Nanobody edits against a Spirochaetota DUF985 domain-containing protein

Target sequence: MNLKEYAKTFDLLPLEGEGGFFRRVHTFKDGSVIYYALDKEDFSHTHRLMTEEVWFHLDGSPVTIVLIDPEGNEEEHLLDKSNPILVVPGLWWQSARPKEGAALCATVMSPAWNEEEFTLAEEAFVNLHPKTRRLVQ

Starting nanobody, numbered sequentially along the chain: EVQLVESGGGLVQTGGSLRLSCTASGSISKFPSMGWYRQVPGTQYELVAGIVSRTTLVYEDSVKGRFTISRDNAKNTLYLQMNSLKPEDTGMYYCAGVDILTGRASWGQGTQVTVSS

Here is the predicted structure of the unmutated complex.
Amino acid sequence: MNLKEYAKTFDLLPLEGEGGFFRRVHTFKDGSVIYYALDKEDFSHTHRLMTEEVWFHLDGSPVTIVLIDPEGNEEEHLLDKSNPILVVPGLWWQSARPKEGAALCATVMSPAWNEEEFTLAEEAFVNLHPKTRRLVQ
Amino acid sequence: EVQLVESGGGLVQTGGSLRLSCTASGSISKFPSMGWYRQVPGTQYELVAGIVSRTTLVYEDSVKGRFTISRDNAKNTLYLQMNSLKPEDTGMYYCAGVDILTGRASWGQGTQVTVSS
């Protein structure tokens, strides 16, 4: 499926700032769950959350996820059918982009997402981190 | 707010060398990652060389083997040694320190490098 087909099938809307398409599926007392769809052109740009986020691969292309820890070290992960779950610690920077076509994921945050807990990286920050730069260029 | 000031730019012939310095008003140890960026007129900034996670060196392919980045925390200074300069290296060179907590950069004012044929 392409990104437009995922968006139609799962009733997704554009995610402002970060990129991709999402829909909040549920909010419980201490967390939230979304569908999240992305492709090579519309993907998760470099951002930081104050809280932990868990990614689940549901369908489509493998997704490359690059993390930056609080010391500036980069980690590259592949989210796919063989490795379908990735935990992103709070305060780490993250970027995600599919390798081939569109992908459908779910993410869980605990506590629930809050706009005050979201920060986009500036271009200079991205460009200094080679794995991140290579992913998001 | 830490201020960054570049120096050492100038006019040099092809094949020549320059050493750029970037001196901070405060401790550069607050920046685990720092870099030198350059701007060619009409384009966006491009990373030339960086120090990532305090120790990992990064270079753009076009400058590898010719440029060397280093930092001296005691002098609060980041350096860029530029050897075997080419006309294509001409541009405004900026020092930046990246704040890992905010994802923002602190920039210097820039120093001009002009390489004549």
């Amino acid at each position: 499926m392409n990104l437009k087909e995922y968006a139609k099938t799962f009733d997704l809307l554009p995610l402002e700032g970060e990129g991709g398409f999402f829909r909040r599926v549920h909010t419980f007392k201490d967390g939230s769950v979304i569908y999240y769809a992305l492709d090579k052109e519309d993907f998760s740009h470099t951002h930081r959350l104050m809280t932990e986020e868990v990614w689940f691969h549901l369908d489509g292309s493998p997704v490359t996820i690059v993390l930056i820890d609080p010391e500036g070290n980069e980690e590259e992960h592949l989210l796919d059918k063989s490795n379908p779950i990735l935990v992103v610690p709070g305060l780490w920077w993250q970027s995600a982009r599919p390798k081939e076509g569109a992908a459908l994921c779910a993410t869980v945050m605990s506590p629930a997402w809050n706009e005050e807990e979201f920060t986009l990286a500036e271009e200079a920050f991205v460009n200094l981190h080679p794995k991140t730069r290579r992913l998001v260029q | 707010e830490v201020q960054l000031v570049e120096s050492g730019g100038g006019l040099v012939q092809t094949g020549g060398s320059l050493r750029l310095s970037c001196t901070a008003s405060g401790s550069i140890s607050k920046f685990p990652s720092m870099g030198w960026y350059r701007q060619v007129p009409g384009t966006q900034y491009e990373l030339v060389a960086g120090i990532v996670s305090r120790t990992t060196l990064v270079y753009e392919d076009s400058v590898k083997g010719r440029f060397t980045i280093s930092r001296d925390n005691a002098k609060n200074t980041l350096y860029l040694q530029m050897n075997s300069l080419k006309p294509e290296d001409t541009g405004m060179y900026y020092c930046a320190g990246v704040d890992i907590l905010t994802g923002r950069a602190s920039w210097g004012q820039g120093t001009q490098v002009t390489v004549s044929s």

The structures here are computed rather than measured, so every effect on binding is a prediction.

1. S53->G, in CDR2, gave a better predicted binder and became the running best. Serine had hydrogen-bonded to the target's N73 and E71 backbone and rested against G72, whereas glycine only grazed them. In exchange, binder P32 reached target E71 and binder S33 hydrogen-bonded to target H129. Removing the side chain may have let the neighboring CDR1 settle closer.

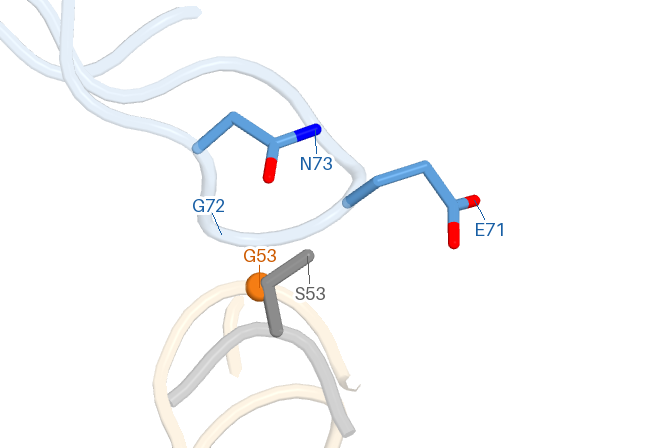
S53->G beside target E71, G72 and N73, with the old side chain gray, the new one orange and target residues blue. Dashes in these pictures mark polar contacts in a single prediction; the text counts only contacts that most of the models share.

2. V58->I, in CDR2, left predicted affinity about level and was not kept. Valine had leaned on target P130, while isoleucine only brushed P130 and L128. The extra carbon apparently found nothing to fill.

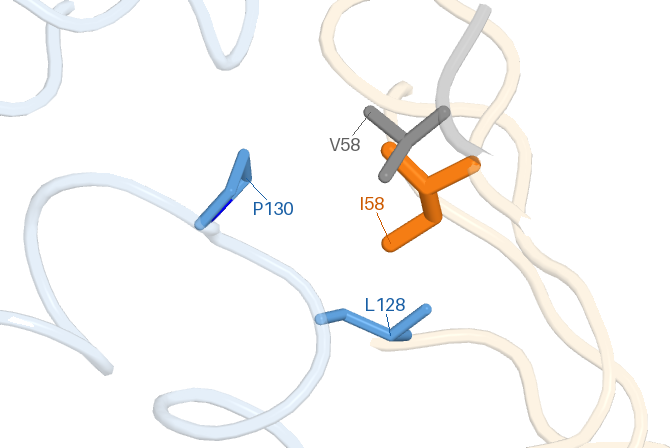
V58->I with target L128 and P130.

3. S33->Y, in CDR1, was computed to be strongly unfavorable. Serine had sat against target L128 and hydrogen-bonded to H129. The mutant could not be placed reliably on the target, so its contacts are unknown, but an aromatic ring was probably too large for this site.

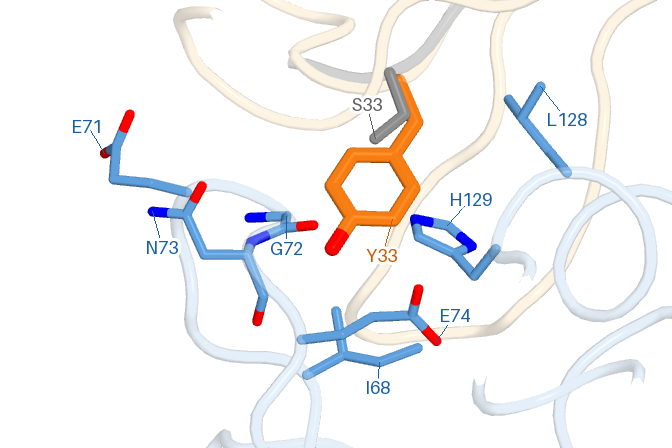
S33->Y laid onto the earlier design's pose, among target I68, E71 to E74, L128 and H129.

4. With S33->D/V52->I, predicted affinity fell sharply. Aspartate kept serine's contacts with target L128 and H129, and isoleucine in CDR2 still touched both but lost P130. That modest change hardly explains the drop. Burying a charge beside L128 may have been costly, though this mutant could not separate the edits.

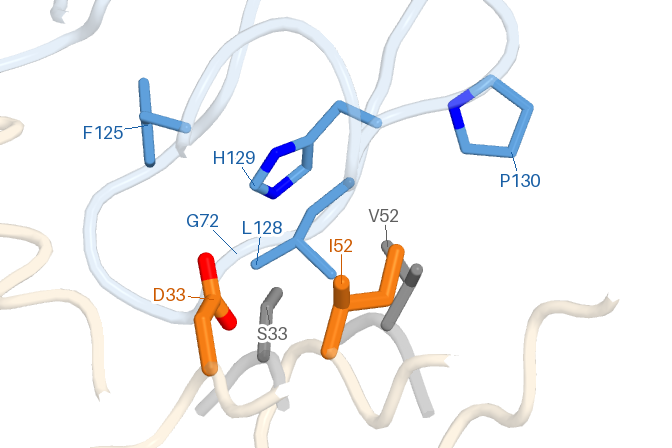
S33->D/V52->I with target G72, F125, L128, H129 and P130.

5. V58->E/L101->I raised predicted affinity, and both edits entered the running best. Glutamate preserved the contact with target P130 and added a salt bridge to R133. In CDR3, isoleucine made the same backbone hydrogen bond to target R48 as leucine had. The new charge pair is a plausible explanation, but neither edit was tested alone.

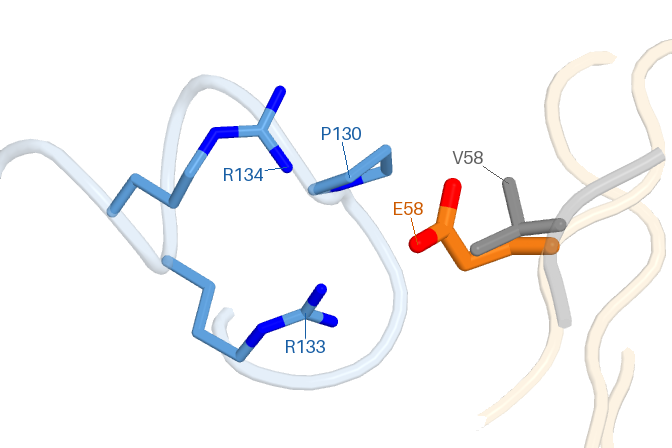
V58->E with target P130, R133 and R134.

6. I100->G/I101->P, in CDR3, made a much poorer predicted binder. The backbone hydrogen bonds to target W93 and R48 survived, but glycine gave up I100's hydrophobic contacts with target P70, W93 and F125. Binder G103 also lost its backbone bond to target E122. An emptied hydrophobic patch, a loop reshaped by proline, or both could be responsible.

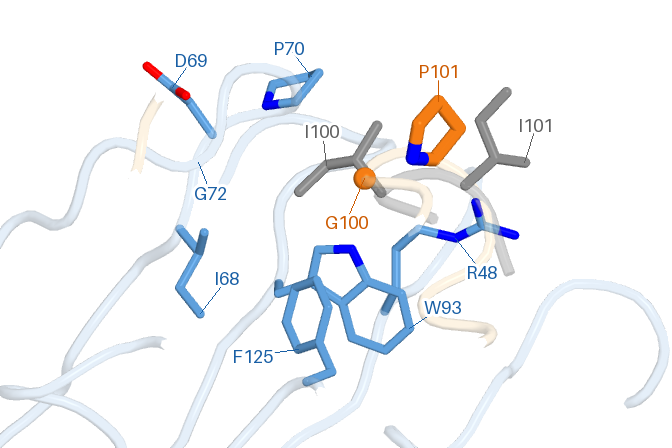
I100->G/I101->P with target R48, I68, D69, P70, G72, W93 and F125.

7. A105->S, in CDR3, was computed to be unfavorable. Serine retained alanine's backbone hydrogen bond to target E122 and added one from its side chain. The contacts do not explain the loss, although a new hydrogen bond need not repay the cost of stripping water from both partners.

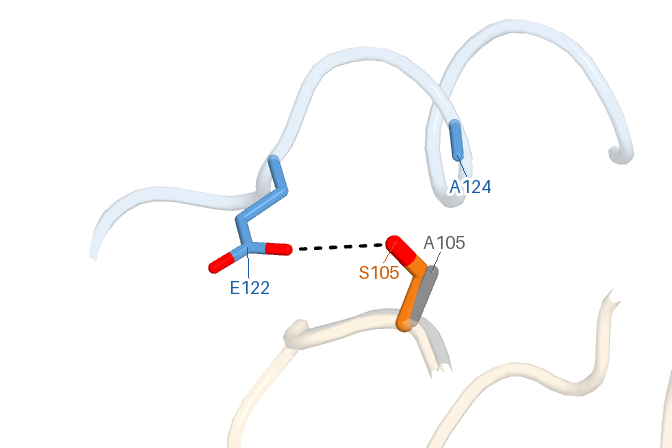
A105->S with target E122 and A124.

8. Predicted affinity fell steeply with G53->N. Asparagine restored the original serine's hydrogen bonds to target N73 and the E71 backbone. However, binder P32 lost target E71, and binder S33 lost L128 and H129. This roughly reversed the first mutant's exchange, suggesting that a side chain here holds CDR1 away.

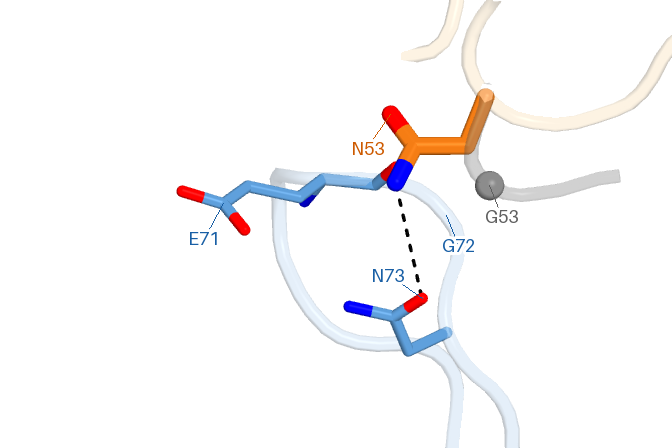
G53->N with target E71, G72 and N73.

9. R104->L, in CDR3, was a poorer predicted binder, although binder S33 gained close contact with target H129. Both arginine and leucine lay against target E122. Arginine formed no salt bridge in the running best at this stage, but its positive charge probably still suited that acidic neighbor.

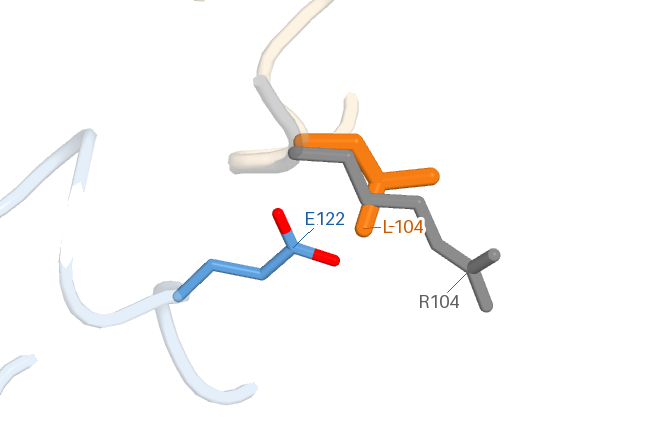
R104->L with target E122.

10. E58->G/I101->T was computed to be highly unfavorable. Glycine surrendered the contact with target P130 and the salt bridge to R133, while threonine kept the backbone bond to R48. The surroundings shifted too: binder V52 traded target P130 for G72, binder L57 took up P130, binder S33 left L128, and binder R54 lost its salt bridge to E71. The contacts point toward position 58, without isolating it.

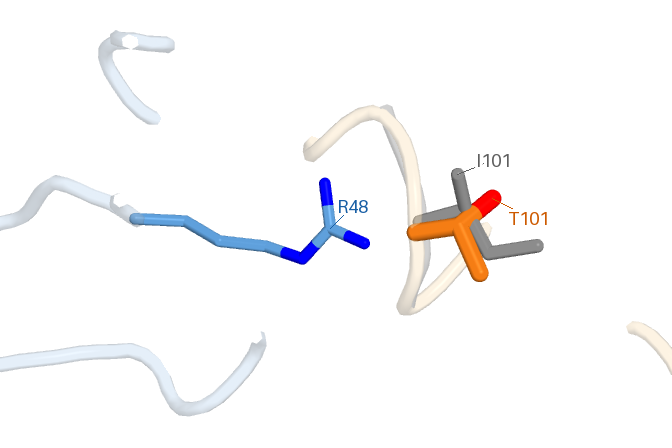
I101->T with target R48.

11. G53->S/R104->E lowered predicted affinity greatly. Serine hydrogen-bonded to target N73, but binder R54 lost its salt bridge to target E71. Glutamate still touched target E122, now putting two negative charges together. Repulsion and the return of a side chain at 53 may both have contributed.

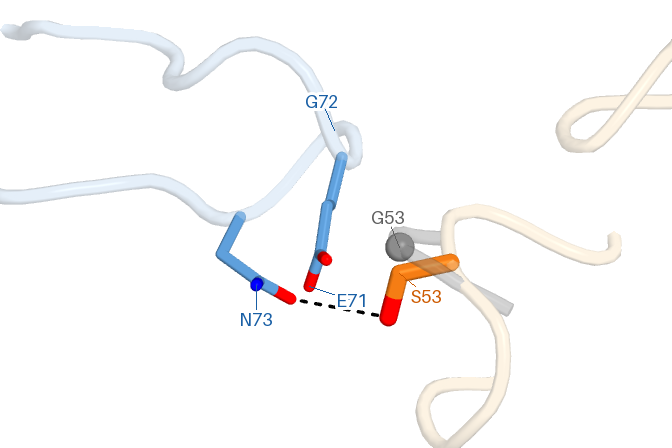
G53->S with target E71, G72 and N73.

12. G103->S, in CDR3, produced a better predicted binder and became the running best. Glycine had offered only a backbone hydrogen bond to target E122. Serine also bonded to that backbone and nestled against target W93, A121 and F125, apparently filling a small gap. Binder S33 gained close contact with target H129, and framework Y37 switched its hydrogen bond from the target's A124 backbone to N127. Binder I100 lost its side-chain contact with W93, and binder A105 its bond to E122.

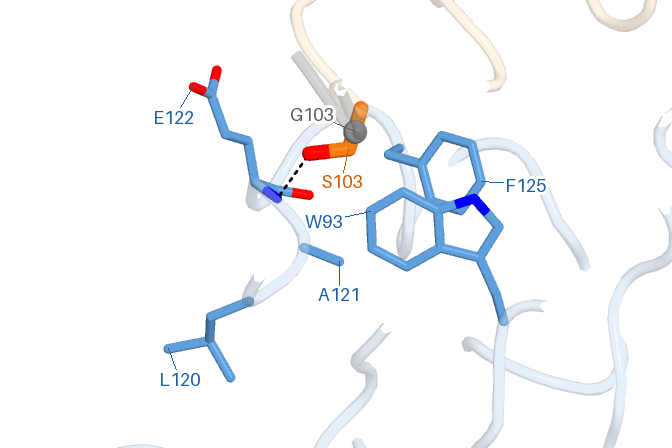
G103->S with target W93, L120, A121, E122 and F125.

13. R54->G/E58->D, both in CDR2, made little difference to predicted affinity and was set aside. Glycine lost R54's backbone bond to target N73. Aspartate stayed against target P130 and formed a salt bridge to R133, which E58 no longer made in the running best. The effects may have cancelled, or both may have been small.

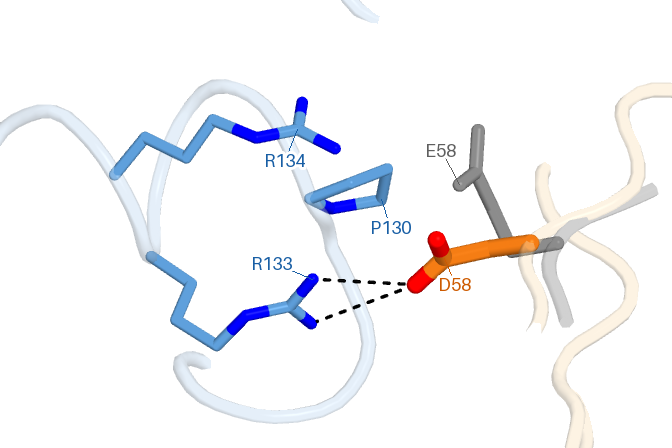
E58->D with target P130, R133 and R134.

14. G53->S, this time alone, gave a far poorer predicted binder. Serine touched target G72 and hydrogen-bonded to N73, but binder P32 lost E71 and binder S33 lost its close fit against H129. Binder Y37 moved from target N127 back to A124, and binder E58 regained its bridge to R133. Again, contacts made by position 53 seemed to come at CDR1's expense.

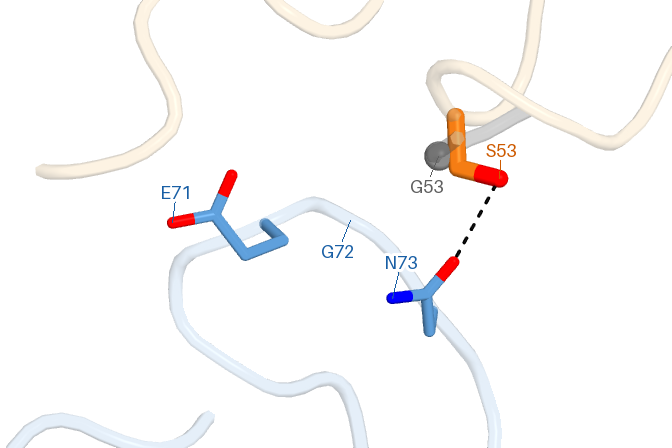
G53->S beside target E71, G72 and N73.

15. P32->H, in CDR1, sent predicted affinity sharply down. Proline had rested on target E71, whereas histidine only skimmed P70 and E71. As in the previous mutant, binder S33 loosened against H129, binder Y37 returned to A124, and binder E58 paired with R133. Proline's compact, rigid ring may hold CDR1 in a shape that fits.

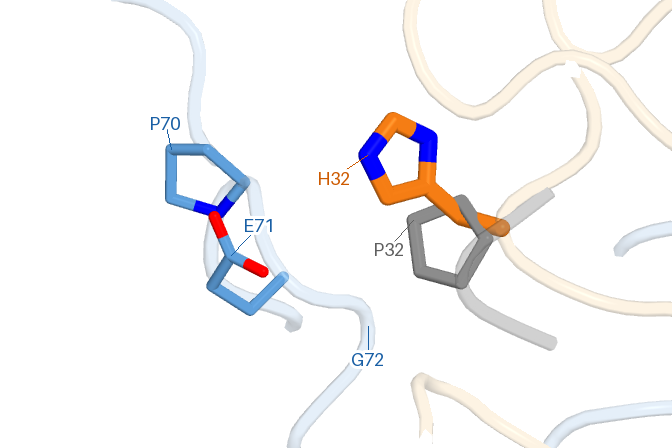
P32->H with target P70, E71 and G72.

16. V52->T/I101->D was computed to be roughly neutral and was not kept. Threonine retained valine's contact with target H129 and exchanged P130 for L128. Aspartate added a salt bridge to target R48 alongside the backbone bond, and binder E58 bridged to R133. These charge pairs brought no net gain, perhaps because they were exposed to water or offset by the threonine.

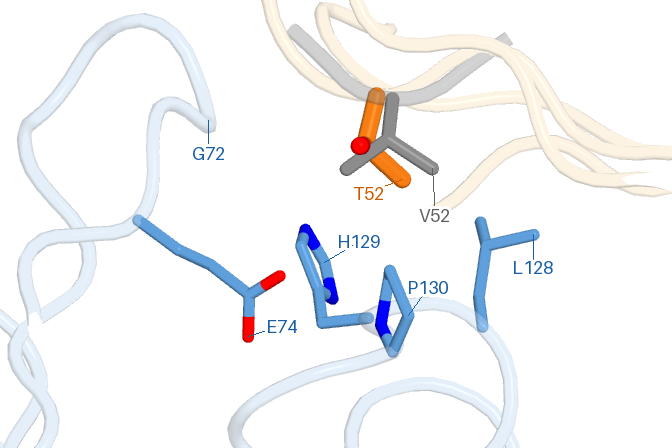
V52->T with target G72, E74, L128, H129 and P130.

17. V52->I alone left predicted affinity essentially unchanged, and valine stayed. Isoleucine kept target P130 and swapped H129 for L128. This tolerance suggests that S33->D drove the loss in mutant 4, although the running best had changed in between.

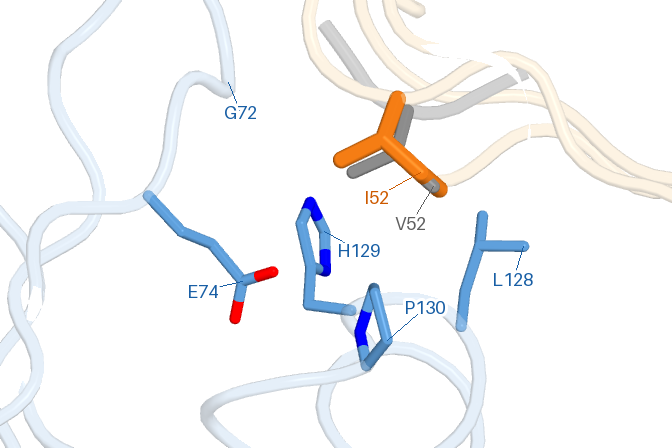
V52->I with target G72, E74, L128, H129 and P130.

18. G35->Y/E58->R was a much poorer predicted binder. In CDR1, G35 had lain just within reach of target L128, while E58 had rested on P130. No dependable complex emerged for the mutant. Tyrosine may have crowded L128, and arginine may have repelled target R133, but neither explanation was isolated.

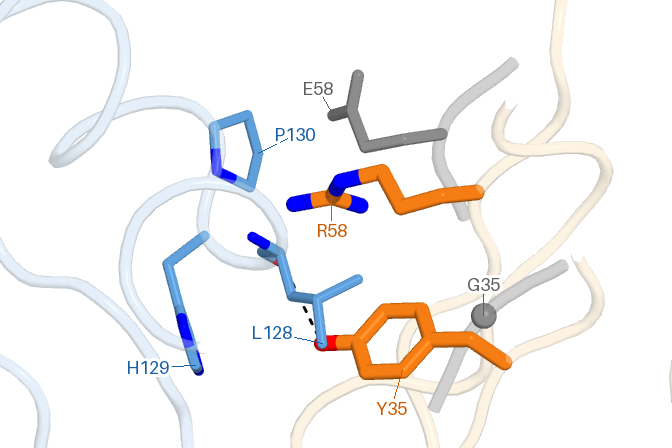
G35->Y/E58->R with target L128, H129 and P130.

The best design overall was mutant 12, carrying S53->G/V58->E/L101->I/G103->S. It was a far better predicted binder than the start, with a confidently modeled interface.

Final sequence: EVQLVESGGGLVQTGGSLRLSCTASGSISKFPSMGWYRQVPGTQYELVAGIVGRTTLEYEDSVKGRFTISRDNAKNTLYLQMNSLKPEDTGMYYCAGVDIITSRASWGQGTQVTVSS

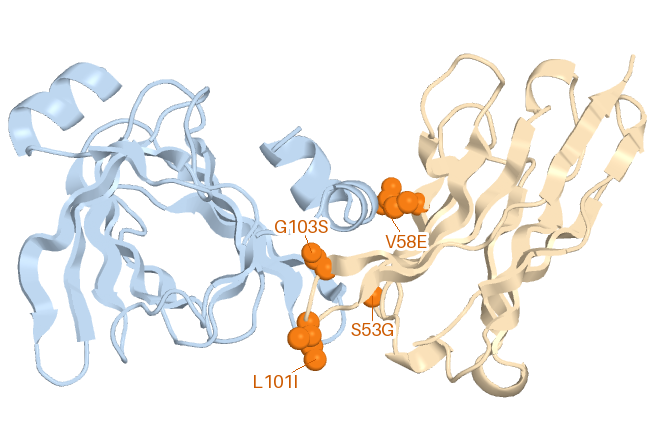
The whole final complex, with the target pale blue, the binder pale orange and side chains that differ from the start as orange spheres.

The predictions favor a close fit around the target's F125 to P130 stretch and its P70 to N73 turn. On the binder, that means glycine at 53, proline at 32 against target E71, and a small, uncharged serine at 33 against L128 and H129. Binder L47 and V98 cover L128, and Y37 bonds to N127, though none of these was varied. Position 52 accepted valine or isoleucine, and threonine in a paired edit.

In CDR3, the predictions favor hydrophobic I100 against target P70 and F125, serine at 103 beside W93, A121 and F125, arginine at 104 next to E122, and alanine over serine at 105. Position 101 binds target R48 mainly through its backbone and appears more permissive. An acidic residue at 58 suits P130 and R133, although its salt bridge came and went.

The changes to avoid are serine or asparagine at 53, histidine at 32, bulk at 33 and loss of the positive charge at 104. Paired edits also cast suspicion on charge at 33, bulk at 35, glycine or arginine at 58, glycine at 100 and proline at 101. Extra hydrogen bonds and salt bridges did not reliably raise predicted affinity, and are best judged by what they displace.